# Mutating a nanobody against a PqqD family chaperone

The target was a lasso peptide biosynthesis PqqD family chaperone from *Pseudomonas*, possibly a single domain of it.

Target sequence: MSEITLSTHLSRVPDLIATEMDGDLVMMSIEKGQYFGIGGIGSRVWTLLETPMSIADLARIILQEYEVDEVTCQADLLTFAQDLLDHGVVRAS

Starting nanobody, numbered sequentially along the chain: QVQLQESGGGLVQAGGSLRLSCAASGNISSSDESGWYRQAPGKEREFVAAIRALDLMLYADSVKGRFTISRDNAKNTVYLQMNSLKPEDTAVYYCASGNNKYWGQGTQVTVSS

Here is the predicted structure of the unmutated complex.
């Protein structure tokens, strides 16, 4: 499994079936008897990924829009990105 | 060492709702997974829902659209809102946190038809 970094670019996998609700929640069906919800800051990140973007750029935007600690934001973004990769909803480059 | 305490279980009629709470006695990292599992008599424990970094949420297909996981980091508390309950949801519900390092003792949910 490749290690992602702040310089890694993410893009959404094409042809995902997703539903947005109230701008803060994205719901997706995934294989293996589970489905995916994204709320809070994560839903904002998902919206930003309408265009491919590096994790560093995502962090920069989130730090401008939310009152969060930079180190925590970066760590949470890396964990979140890895989760999206592991569930096949984004691609890394 | 973190201790988890579930609350909110009980007896409810089919179609009803319950809200489970899981309070942690110490800090859980915002990057760590917290979640809910359940075990019915004679069955293996099964995944219900999880919440992870940046409020990424995972749900079992069996609870899709009916259950919602959430958390309040200031209170170190995770919630499970259970709507449109079915008799098949009857189980002991367990809270887990810290990437399944810590587990509660469970709370009984019984859904009558």
């Amino acid at each position: 499994m490749s290690e992602i970094t702040l310089s890694t670019h993410l893009s959404r996998v094409p042809d995902l079936i997703a539903t947005e609700m109230d701008g803060d929640l994205v719901m997706m069906s995934i294989e293996k008897g589970q489905y995916f919800g994204i709320g809070g800051i994560g839903s904002r990140v998902w919206t930003l990924l309408e265009t491919p973007m590096s994790i560093a750029d995502l962090a920069r935007i989130i730090l401008q829009e939310y009152e969060v600690d930079e180190v925590t934001c970066q760590a949470d973004l890396l964990t979140f990105a890895q989760d999206l990769l592991d569930h096949g909803v984004v691609r890394a480059s | 060492q973190v201790q988890l305490q579930e609350s909110g279980g009980g007896l409810v009629q089919a179609g009803g709702s319950l809200r489970l709470s899981c309070a942690a006695s110490g800090n859980i990292s915002s990057s760590d997974e917290s979640g809910w599992y359940r075990q019915a008599p004679g069955k293996e424990r099964e995944f219900v829902a999880a919440i992870r970094a940046l409020d990424l949420m995972l749900y079992a297909d069996s609870v899709k659209g009916r259950f919602t996981i959430s958390r309040d980091n200031a209170k170190n508390t995770v919630y499970l809102q259970m709507n449109s309950l079915k008799p098949e949801d009857t189980a002991v519900y367990y809270c887990a946190s810290g990437n399944n390092k810590y587990w509660g003792q469970g709370t009984q949910v019984t859904v009558s038809s």

All structures and binding outcomes here were predicted computationally, and none was measured.

## 1. L56S/L58V

On this prediction, L56S/L58V in the binder's CDR2 would leave binding about the same. L56 had packed against target F36, I38, F80 and D83. Serine lost I38 but hydrogen-bonded to D83, perhaps in compensation. V58 kept leucine's contacts with target F36 and H87 and added Q34. The starting design remained the parent sequence, the base for further mutations.

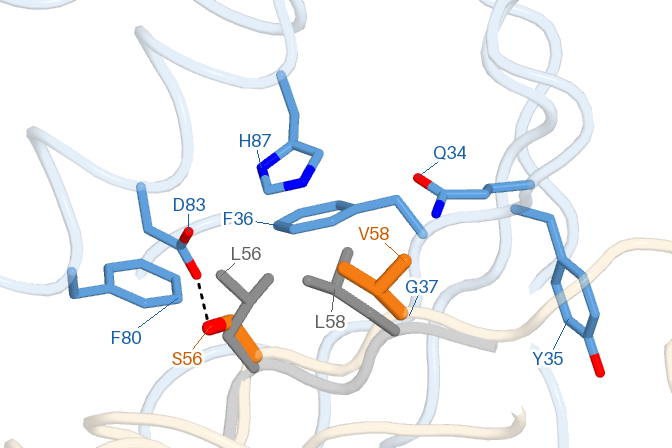
L56S/L58V near target F36, F80, D83 and H87, with old side chains gray, new ones orange and target residues blue. Throughout, dashed lines are the polar contacts of just the one model drawn; the discussion ignores those that don't recur across predictions.

## 2. A53I/L58T

Introducing A53I/L58T gave a large decline in predicted binding. The model could not place this mutant reliably. A53, in CDR2, had rested against target helix residues D76 and T79, where isoleucine may have been too bulky, though L58T could also have contributed. Neither mutation was kept.

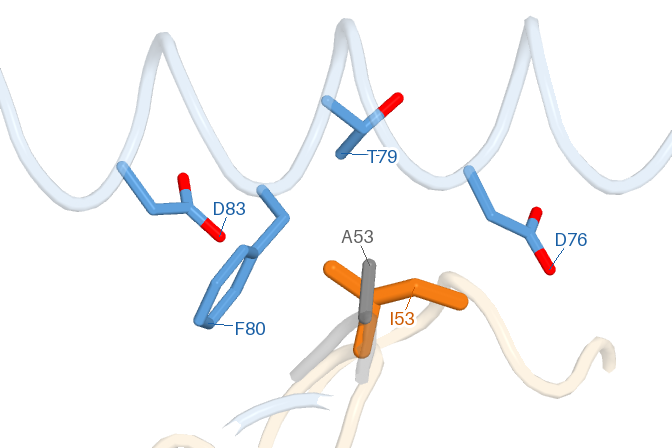
A53I with target D76, T79, F80 and D83.

## 3. M57T/Y59M

M57T/Y59M was a predicted improvement on the parent sequence. Both CDR2 positions kept their backbone hydrogen bonds to a target strand, 57 with G37 and 59 with Y35. Threonine traded methionine's packing on G37 and I38 for another hydrogen bond to the G37 backbone. M59 still touched target M27 but lacked tyrosine's packing on Y35.

Between them, binder L58 gained contact with target I30 and Q34, while binder L54 and D55 lost backbone bonds to target G42 and G39. The loop may have settled better along the strand. This mutant became the parent sequence.

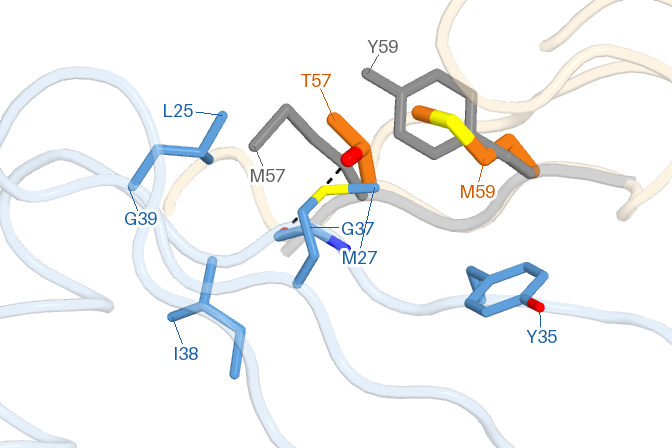
M57T/Y59M with target M27, Y35, G37 and I38.

## 4. L56I/L58D

By this prediction, L56I/L58D would make binding much weaker. Of leucine's target partners, F36, I38, F80, D83 and L84, I56 retained only F80 and D83. D58 merely grazed target F36, and binder M59 and D61 lost their backbone bonds to target Y35 and G33. A short, charged side chain probably suited the aromatic F36 poorly.

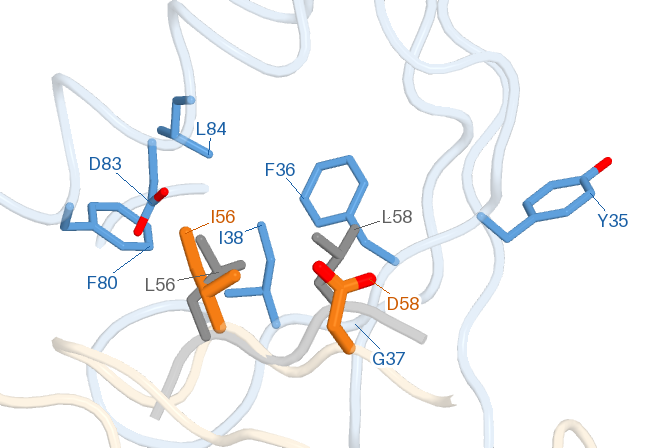
L56I/L58D with target F36, I38, F80 and L84.

## 5. S31Y/T57H

With S31Y/T57H came a steep fall in predicted binding. No dependable complex emerged. S31, in CDR1, had hydrogen-bonded to target D76, and T57 to the target's G37 backbone. Either new ring might have crowded these close approaches.

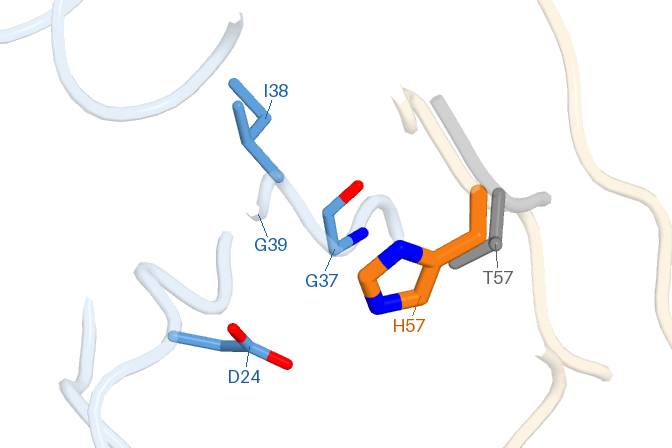
T57H with target G37, I38 and G39.

## 6. R52W/T57Q

Against the parent sequence, R52W/T57Q was a major predicted regression. R52, in CDR2, had formed a salt bridge with target D83. Tryptophan spread over D76, T79, F80 and D83 but could not pair with the charge. The binder shifted: position 57's backbone bond moved from target G37 to G39, and binder S30 and S31 lost their bonds to target D76. Binder E33 also ended up near target D83, a likely source of repulsion.

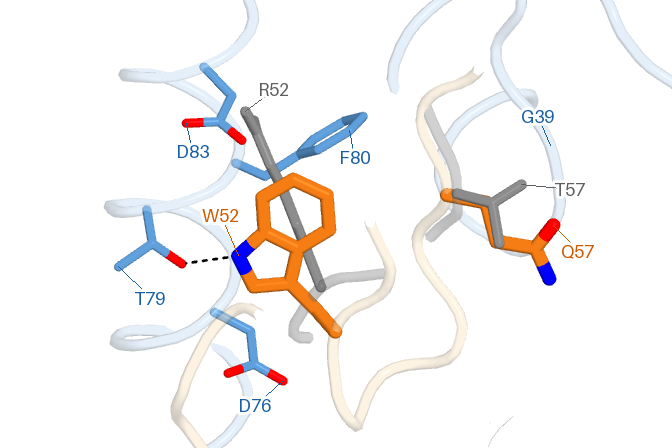
R52W/T57Q with target G39, D76, F80 and D83, the old binder overlaid on the new pose.

## 7. S30G/M59L

As modelled, S30G/M59L would make binding weaker. Glycine removed the CDR1 serine's hydrogen bond to target D76. L59 kept the backbone bond to target Y35 but lost M27, perhaps because leucine has less reach than methionine. Either loss could have mattered, and the parent sequence stayed unchanged.

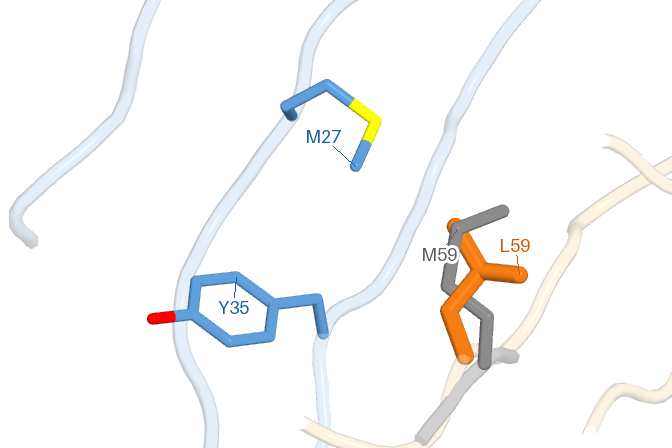
M59L with target M27 and Y35.

## 8. A53F/L54G

Introducing A53F/L54G produced a sharp drop in expected binding. The mutant's position on the target was uncertain. L54, in CDR2, had nestled among target helix residues I41, G42, D76, L77 and F80. Glycine would leave that largely hydrophobic pocket empty, while phenylalanine at 53 might crowd target D76 and T79.

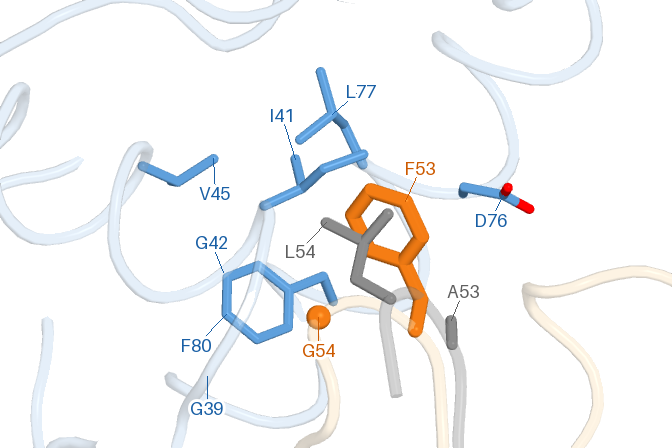
A53F/L54G with target I41, G42, D76, L77 and F80.

## 9. R52Y/L54K

R52Y/L54K ranked far below the parent sequence in predicted binding. No convincing arrangement was found. Tyrosine could not replace the salt bridge to target D83, and lysine would bring a charge into the pocket L54 had filled. Both were plausible costs.

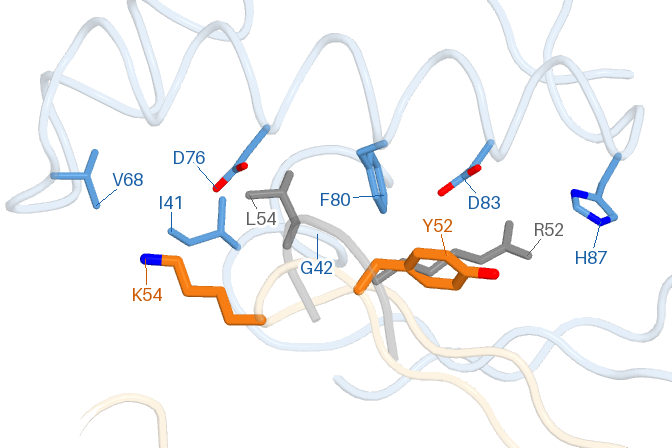
R52Y/L54K with target I41, F80 and D83, the mutant overlaid on the earlier design's pose.

## 10. T57M/L58R

On this prediction, T57M/L58R would make binding stronger. The restored M57 kept the backbone bond to target G37 and packed against it, giving up threonine's extra hydrogen bond. R58 preserved leucine's packing on target I30, Q34 and F36, reached H87 and hydrogen-bonded to Q34.

Arginine plausibly suited this mixed surface because its hydrocarbon stem can cover nonpolar groups while its tip bonds to polar ones. Its effect was not isolated from T57M, however. Both mutations entered the parent sequence.

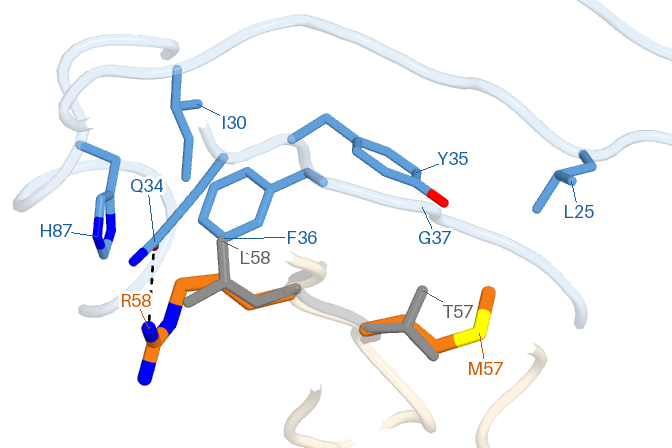
T57M/L58R with target I30, Q34, F36, G37 and H87.

## 11. S30K/L54Y

Bringing in S30K/L54Y led to a large decline in predicted binding. K30 only brushed target D76, where serine had made a hydrogen bond. Y54 kept leucine's pocket contacts and added a bond to the target's C73 backbone. Yet binder R52 and A53 lost target T79, and binder R58 lost target I30, suggesting that the larger ring displaced the loop.

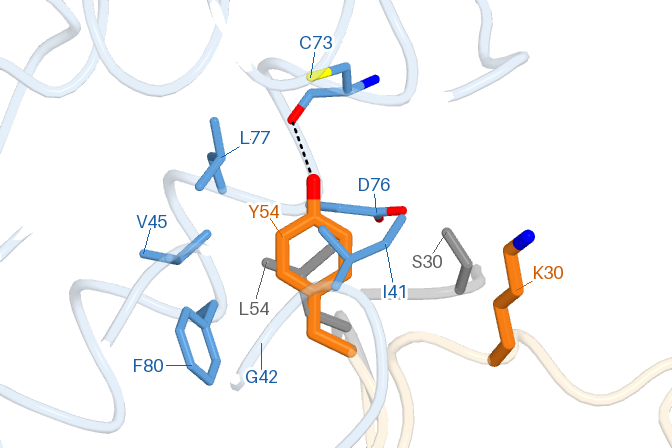
S30K/L54Y with target I41, C73, D76, L77 and F80.

## 12. L54Q/L56I

Relative to the parent sequence, L54Q/L56I was a severe predicted setback. The model settled on no trustworthy complex. Glutamine would place a polar amide in L54's pocket, and isoleucine branches closer to the backbone than L56 did, possibly spoiling the fit against target F36 and F80.

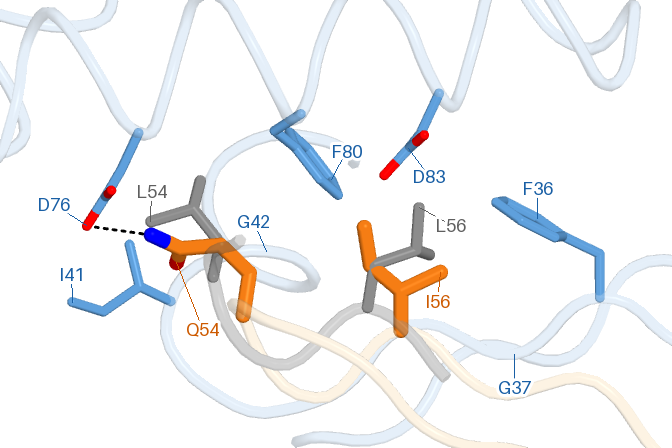
L54Q/L56I with target F36, I41, F80 and D83.

## 13. L54F/L56V

According to the model, L54F/L56V would make binding far weaker. The binder again lacked a reliable placement. Both positions beside target F80 remained hydrophobic, with 54 enlarged and 56 shortened, so shape probably mattered as well as hydrophobicity.

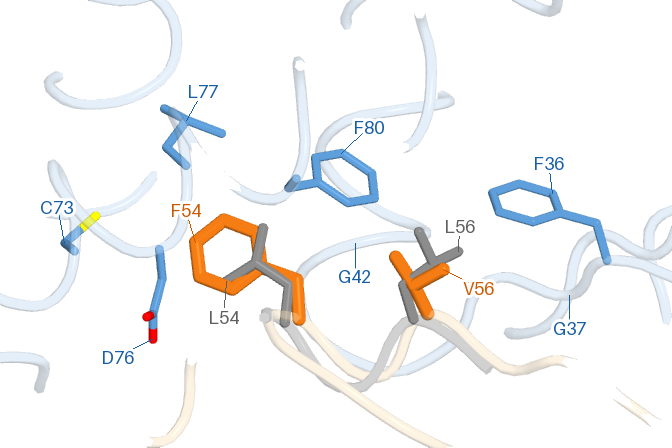
L54F/L56V with target F36, G42, L77 and F80.

## 14. S31G/L56Y

Introducing S31G/L56Y brought a large loss of predicted binding. G31 still bonded to target D76, through its backbone. Y56 kept target F36, F80 and D83 and hydrogen-bonded to H87, but gave up I38 and L84. Binder R58 also lost its packing on target I30 and Q34. The ring may have fitted less deeply than leucine and disturbed its neighbor.

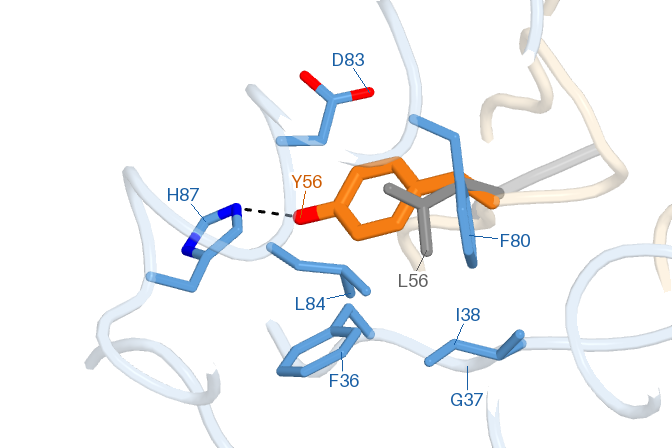
L56Y with target F36, I38, F80, L84 and H87.

## 15. S30T/E33I

S30T/E33I was a predicted advance on the parent sequence. Neither new CDR1 residue touched the target consistently, and S30's bond to target D76 disappeared. Binder R58 gained a hydrogen bond to target H87 but lost packing on Q34.

These contacts did not explain the gain. Removing the binder's E33 might have eased repulsion from the acidic target helix, but that mutation was not tested alone. This mutant became the parent sequence.

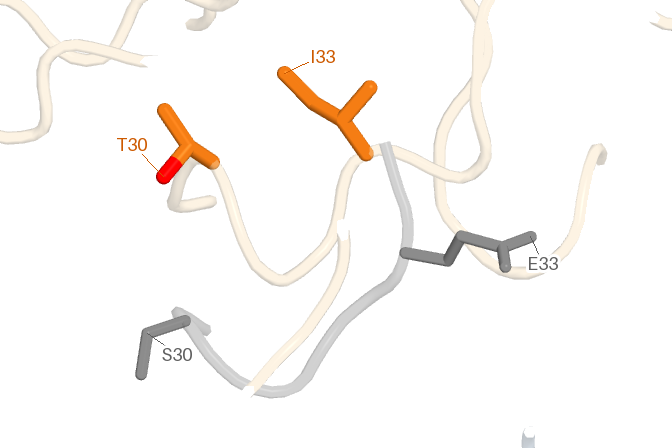
S30T/E33I, with the old binder overlaid on the new pose and no target residue close enough to draw.

## 16. S31N/R58T

On this prediction, S31N/R58T would weaken binding. N31 hydrogen-bonded to target D76, where serine no longer had a steady contact. T58 packed on target Q34 and F36, but lost I30 and arginine's hydrogen bonds to Q34 and H87. Those losses probably outweighed the new bond, and neither mutation was kept.

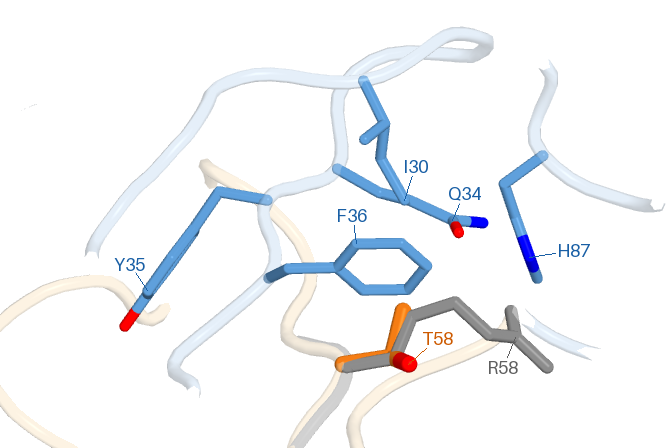
R58T with target I30, Q34, F36 and H87.

## 17. L56F/R58K

With L56F/R58K, predicted binding fell a long way. F56 kept most of leucine's partners, exchanging target I38 for H87. K58 made only glancing contact with H87, and binder M59 lost its backbone bond to target Y35. Positive charge at 58 apparently could not hold the strand contacts in place, at least with a bulkier residue at 56.

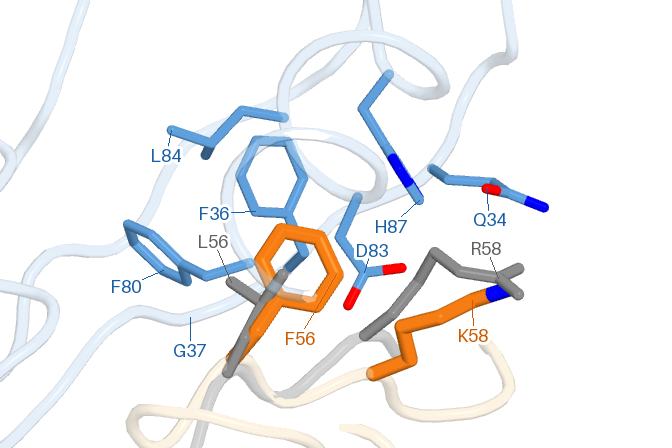
L56F/R58K with target Q34, F36, F80 and H87.

## The resulting design

The best design was mutant 15, which differed from the start by S30T/E33I/L58R/Y59M. Its predicted binding was far better than the starting nanobody's, and its interface was modelled with confidence.

Final sequence: QVQLQESGGGLVQAGGSLRLSCAASGNISTSDISGWYRQAPGKEREFVAAIRALDLMRMADSVKGRFTISRDNAKNTVYLQMNSLKPEDTAVYYCASGNNKYWGQGTQVTVSS

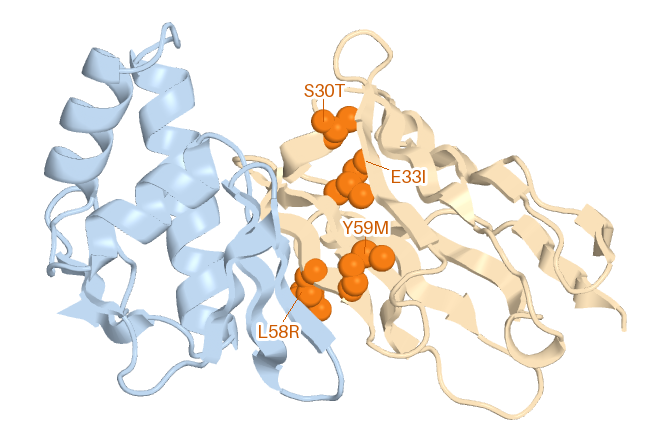
The final complex, with the target pale blue, the binder pale orange and side chains that differ from the start as orange spheres.

## What this target wants from a binder

The predictions favored a CDR2 that bridged the target's helices and strand, although paired mutations left each individual preference an inference.

On the helical side, they favored leucine at binder 54, filling the pocket around target I41, L77 and F80, and leucine at 56, against F36, I38, F80 and L84. Serine at 56 was tolerated alongside L58V in the starting design. Binder 52 was best as arginine, paired with target D83, and 53 as a small alanine.

Along the strand, binder M57, M59 and framework D61 made backbone bonds to target G37, Y35 and G33. Threonine also served at 57. Arginine was favored at 58, where it could both cover target F36 and bond to Q34 and H87. Framework F47 and K64 added packing on target Q34 and Y35, while CDR1 bonds to target D76 appeared dispensable.

The predictions argued against losing the R52 salt bridge, enlarging 53, replacing L54, putting aromatic or β-branched residues at 56, and placing aspartate at 58. A new hydrogen bond seemed to count for little when the surrounding packing or backbone pairing was lost.